Residue-by-residue notes on a nanobody against an arginase-family protein

The target is an arginase-family protein from Pseudomonadota, possibly just one domain of it. The binder is a 113-residue nanobody, and both chains are numbered sequentially as shown, so the nanobody numbers won't match the usual antibody schemes.

Target sequence: MERNAGQYCLSDLEPFSWLSQRWGDCFGILWIDTHPDVMTPKEYENAHAHVLGALMGSGDPELTQRVNQPVPASRIFIAGIHSPNDYERDFIAAHNIRIASPEQVQLKQSGIAEWIKREGITHLAVHFDLDALDYHKFRAVMFARSDKDAPSWDGVAKGKLELDDVVNIISEAESVADIVGLGITEHLPWDAINLRDMLAKLPLFRN

Starting nanobody: DVQLQASGGGSVQAGGSLRLSCVASQNISSFRGVGWYRQVPGSQRERVALIAKDYTVYAGSVEGRFTISRDNAKNSIYLQMNNLKPEDSAVYYCRATSYDNYWGQGTQVTVSS

In the starting model, the nanobody sits against the target's R22–C26 stretch, the K117–T122 segment and the E174–D178 stretch. Framework residues Y37 and R47 meet the target's D25, and R95 in CDR3 forms a salt bridge with that same aspartate. R32 in CDR1 pairs with D178. In CDR2, L50 packs on G120 and T122, K53 reaches the backbone of E174, and Y55 packs on K117, G120 and V176 while bonding to the backbone of I121. The rest of CDR3 lies along R22 and W23. Every structure and every binding outcome below was computed by a prediction model, not measured at a bench, so whether any of these designs really binds is unknown.

1. The first swap was D100G, in CDR3, and it was predicted to be neutral, so the starting design stayed the current lead. D100 had formed a salt bridge with the target's R22. Glycine has no side chain to carry a charge, and only light contact with R22 and W23 was left. The likely reading is that this charge pair added little to predicted binding.

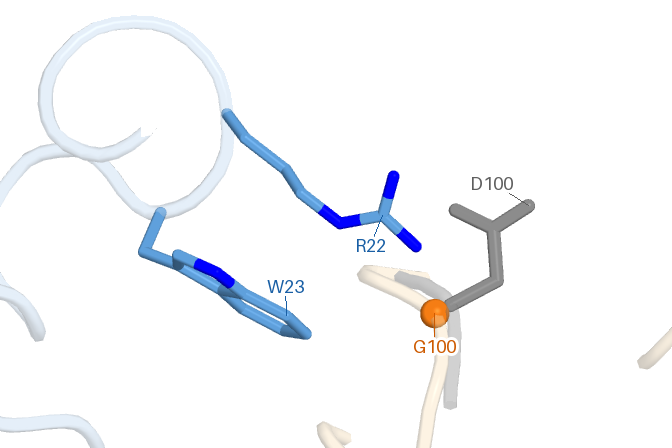
Close-up of D100G with target residues R22 and W23 (old side chain gray, new one orange, target blue). In every panel, a dashed line is a polar contact in that particular model; a bond that most other predictions lack is treated as absent in the text.

2. Next came Y55I/S98T, one swap in CDR2 and one in CDR3. The pair scored far below the current lead in the model and was dropped. Y55 had packed on the target's K117, G120 and V176 and bonded to the backbone of I121, while S98 only brushed W23 and H123. The model gave no reliable placement for the variant, so its new contacts can't be read. Isoleucine can't make tyrosine's side-chain hydrogen bond, which may have mattered, but the two swaps were not separated.

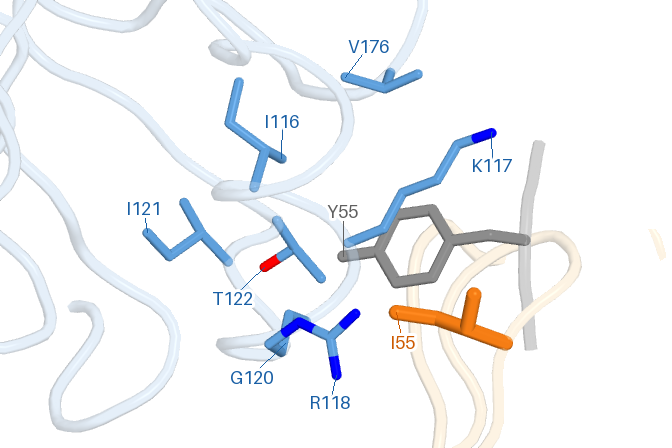
Close-up of Y55I with target residues I116, K117, R118, G120, I121, T122 and V176.

3. T97I, in CDR3, was predicted to be beneficial and became the current lead. T97 had packed on the target's W23. I97 touched W23 more lightly but spread its contact to C26, T122 and H123, while L50 lost its packing on T122. Isoleucine is larger and greasier than threonine, which probably suits a spot beside a tryptophan.

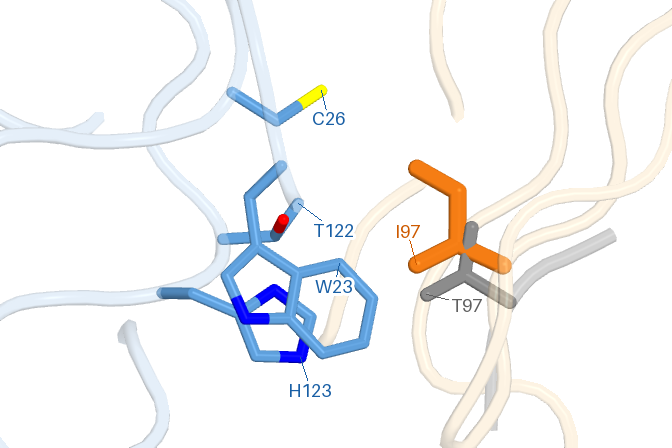
Close-up of T97I with target residues W23, C26, T122 and H123.

4. The neighboring swap, S98G, was predicted to boost binding, and it joined T97I in the current lead. S98 had made only slight contact with W23 and H123, and G98 kept just a trace of the contact with W23. Elsewhere, K53 stopped packing on V176 and D100 lost its salt bridge with R22. The contacts don't explain the gain, since on paper the interface shrank.

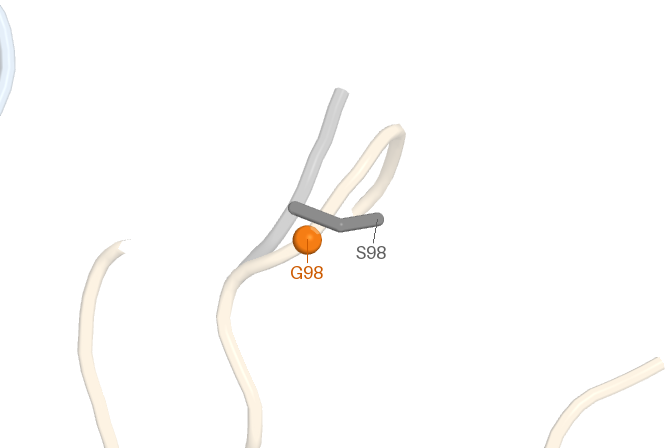
Close-up of S98G, where no target residue is close enough to be drawn.

5. Y55K/R95A changed CDR2 and CDR3 together and was predicted to be strongly deleterious, so the current lead stood. Y55 was still packing on I116, K117, G120 and V176 and bonding to the backbone of I121, and R95 held its salt bridge with D25. Once more the model could not settle on a dependable pose. Lysine would bring a positive charge close to the target's own K117, a plausible source of repulsion, though the loss of R95 could also have contributed.

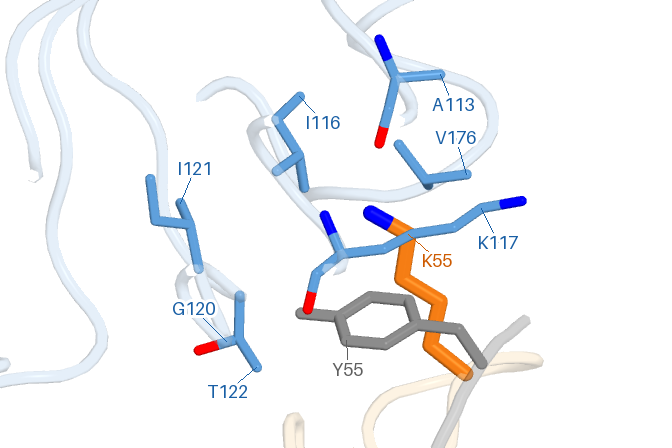
Close-up of Y55K, laid onto the earlier design's pose, with target residues A113, I116, K117, G120, I121, T122 and V176.

6. L50H/K53T, both in CDR2, scored far below the current lead in the model and was not kept. L50 had packed on G120, and H50 made only glancing contact with C26, G120 and T122. K53 had bonded to the backbone of E174, and T53 merely grazed V176. R32 picked up packing on T122 and A177, and R47 on D25, but Y55 lost its packing on V176. Threonine is probably too short to replace lysine's reach, although the histidine may share the blame.

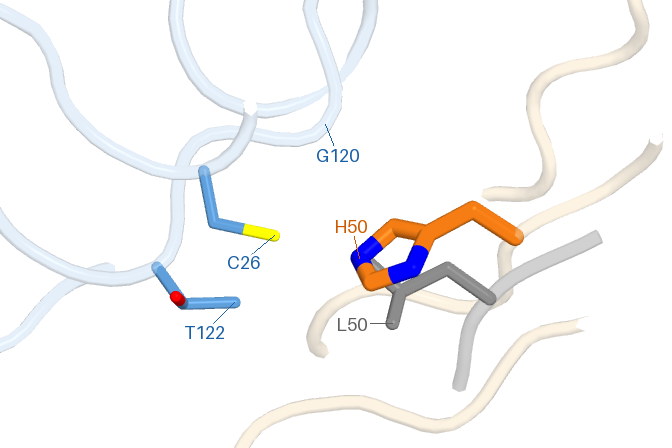
Close-up of L50H with target residues C26, G120 and T122.

7. R95V/Y99A, both in CDR3, was predicted to be neutral and was not carried forward. Valine gave up R95's salt bridge with D25 and found no steady partner. A99 kept the hydrogen bond that Y99 had made to R22, because it comes from the binder's backbone. R32 gained packing on T122 and A177, while L50 lost its packing on G120, and I97 and N101 lost theirs on W23. R47 added a hydrogen bond to the backbone of D25, which may have helped cover for the missing arginine.

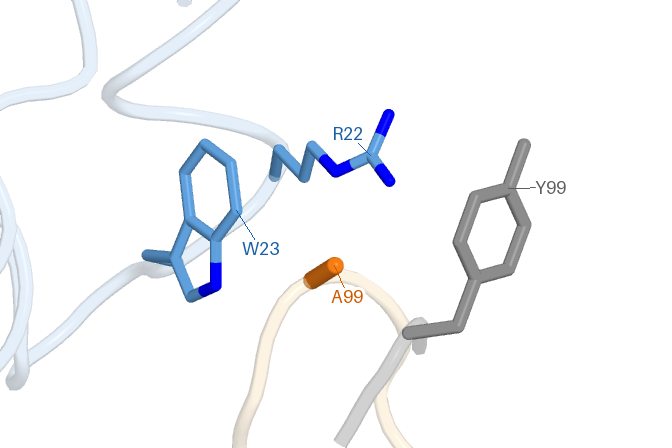
Close-up of Y99A with target residues R22 and W23.

8. A52G/D54G put two glycines into CDR2. The pair was predicted to be beneficial and became the current lead. Neither original side chain did much: A52 lightly touched T122 both before and after the swap, and D54 gave up a faint contact with S175 and V176. The changes were in the neighbors, with K53 now packing on S175 and V176 and R47 bonding to the backbone of D25, while I97 and N101 lost packing on W23. Trimming the side chains may have let K53 settle closer, but the round doesn't say which glycine helped.

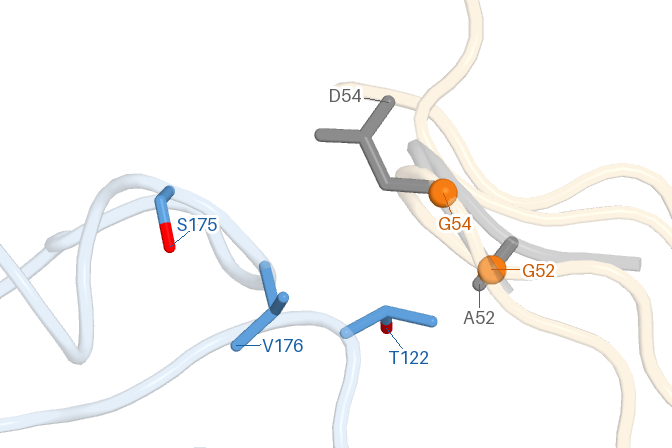
Close-up of A52G and D54G with target residues T122, S175 and V176.

9. With Y99L, in CDR3, predicted binding was essentially unchanged, and the current lead stayed put. Y99 had packed on R22 and bonded to it through its backbone. L99 kept the backbone bond but not the packing. I97 and N101 regained packing on W23, while K53 lost A177 and G98 lost its backbone bond to W23. The surviving backbone bond probably explains why the side chain mattered so little.

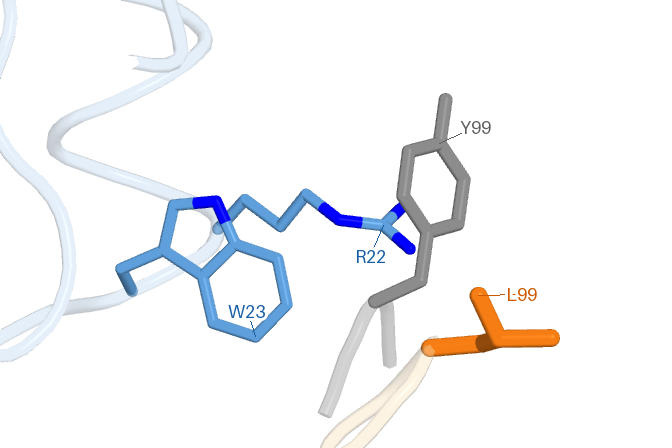
Close-up of Y99L with target residues R22 and W23.

10. N101W, near the end of CDR3, was predicted to diminish binding and was dropped. N101 had used its side chain to bond to the backbone of R22. W101 kept such a bond and even packed on R22, but R95 lost its hydrogen bond to the backbone of W23. Tryptophan is far bulkier than asparagine, and that bulk may have disturbed its neighbors.

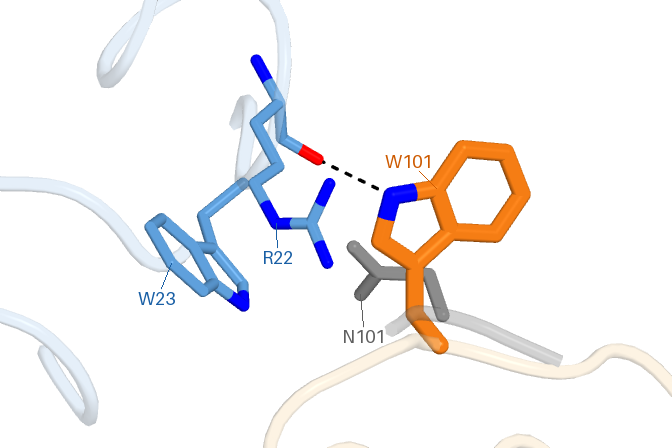
Close-up of N101W with target residues R22 and W23.

11. R32Y/N101D joined a CDR1 swap to a CDR3 one, and it scored far below the current lead in the model. Y32 packed on H123 and D178 but lost the salt bridge R32 had made with D178. D101 lost the bond to the backbone of R22 and held nothing steadily, and R95 and G98 both let go of the backbone of W23. Losing the asparagine's bond is a likely contributor, though the two swaps can't be told apart here.

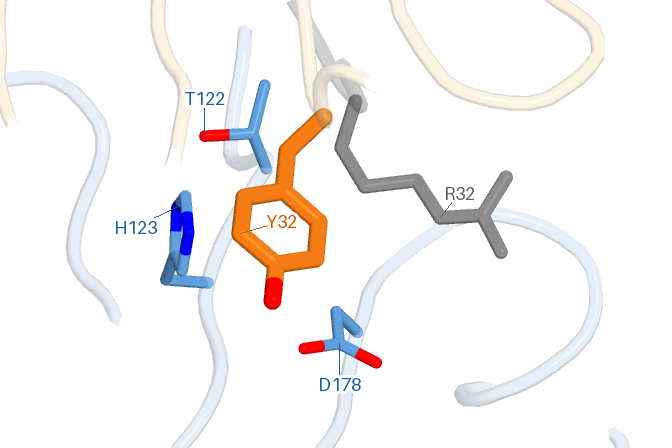
Close-up of R32Y with target residues T122, H123 and D178.

12. R32I tested CDR1 alone and was predicted to be neutral, leaving the current lead in place. The salt bridge with D178 disappeared, and R47 lost its bond to the backbone of D25. In exchange, I32 packed on T122 and A177 as well as D178. Greasy contact seems to have made up for the lost charge.

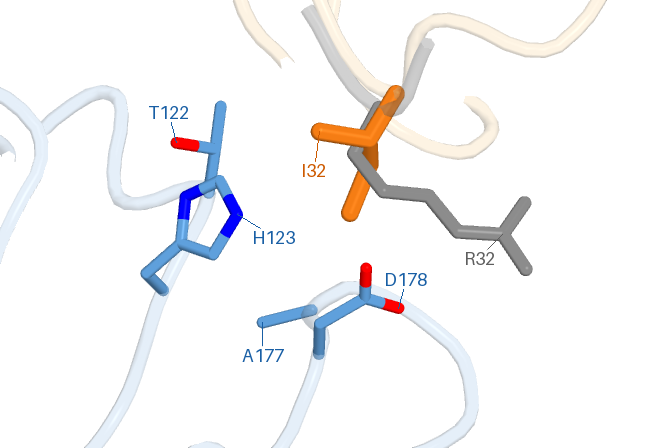
Close-up of R32I with target residues T122, H123, A177 and D178.

13. Y99R scored level with the current lead in the model, so nothing changed. R99 kept the backbone bond to R22 but lost the tyrosine's packing on it. I97 gained packing on W23 and C26, and N101 on W23. K53 lost A177, G98 lost its backbone bond to W23, and D100 lost its salt bridge with R22. As the backbone bond held, even a positive charge facing the target's arginine was apparently tolerated.

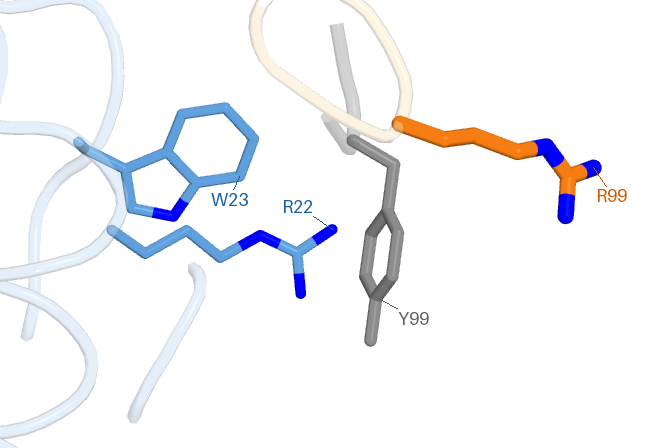
Close-up of Y99R with target residues R22 and W23.

14. R32K/G98S, in CDR1 and CDR3, was also predicted to be neutral and was not adopted. K32 kept the salt bridge with D178 and packed on H123 too, as expected from a side chain of the same charge. S98 exchanged G98's backbone bond to W23 for light contact with W23 and H123. I97 gained packing on C26, and K53 lost it on A177. Since the swaps came together, one could have masked the other.

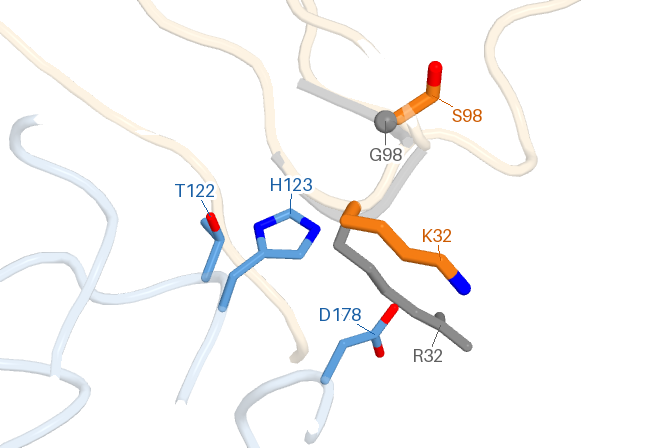
Close-up of R32K and G98S with target residues T122, H123 and D178.

15. L50Y/I97L, in CDR2 and CDR3, was predicted to be strongly deleterious, and the current lead was kept. L50 had packed on C26 and G120, and I97 had lightly touched W23, C26, T122 and H123. No trustworthy pose came back, so the new contacts are unknown. Tyrosine is bulkier and more polar than leucine, which may not suit the spot beside G120, but the change at I97 can't be ruled out.

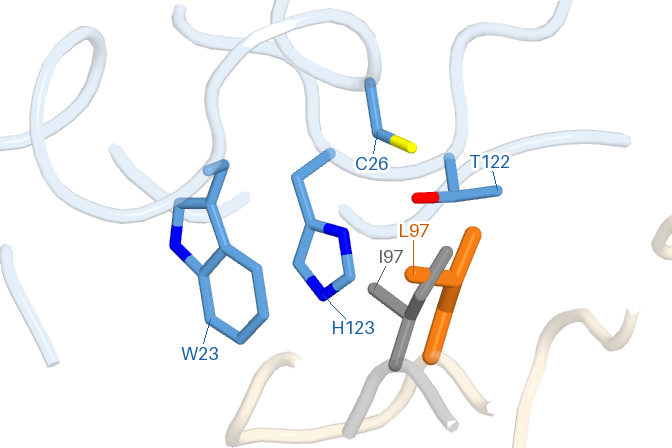
Close-up of I97L with target residues W23, C26, T122 and H123.

The overall best was therefore the lead from round 8, carrying T97I, S98G, A52G and D54G. It was predicted to bind far better than the starting design, with a confidently modelled interface.

Final nanobody: DVQLQASGGGSVQAGGSLRLSCVASQNISSFRGVGWYRQVPGSQRERVALIGKGYTVYAGSVEGRFTISRDNAKNSIYLQMNNLKPEDSAVYYCRAIGYDNYWGQGTQVTVSS

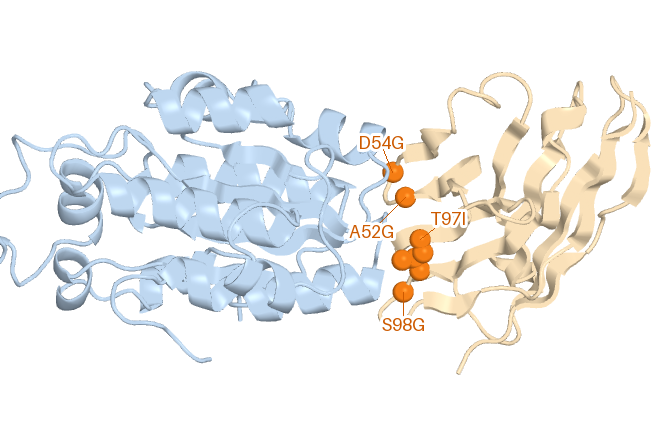
The whole final complex, with the target pale blue, the binder pale orange and the side chains that differ from the start as orange spheres.

What does this target want from a binder? The predictions favor keeping Y55, an aromatic that can also hydrogen-bond, against K117, G120 and I121; both rounds that replaced it collapsed, though each carried a second swap. They also favor a greasy, mid-sized L50 beside C26 and G120, and a long, positive K53 reaching E174, with the same caution about paired swaps. At 97, isoleucine beat threonine by W23. At 101, a small polar asparagine looks best: tryptophan alone was worse, and aspartate appeared in a failed pair.

The target's D25 and D178 invite positive charge, but neither arginine facing them from the CDRs looked essential. R32 could become isoleucine, or lysine alongside G98S, and R95 could become valine alongside Y99A. R47 and Y37, which also meet D25, were never tested. Position 99 accepted leucine and arginine, probably because its backbone does the work, and D100 could be lost. Small residues at 52, 54 and 98 are favored, though serine at 98 was tolerated alongside R32K. Above all, avoid disturbing Y55, L50 or K53 without good reason, and avoid bulk at 101.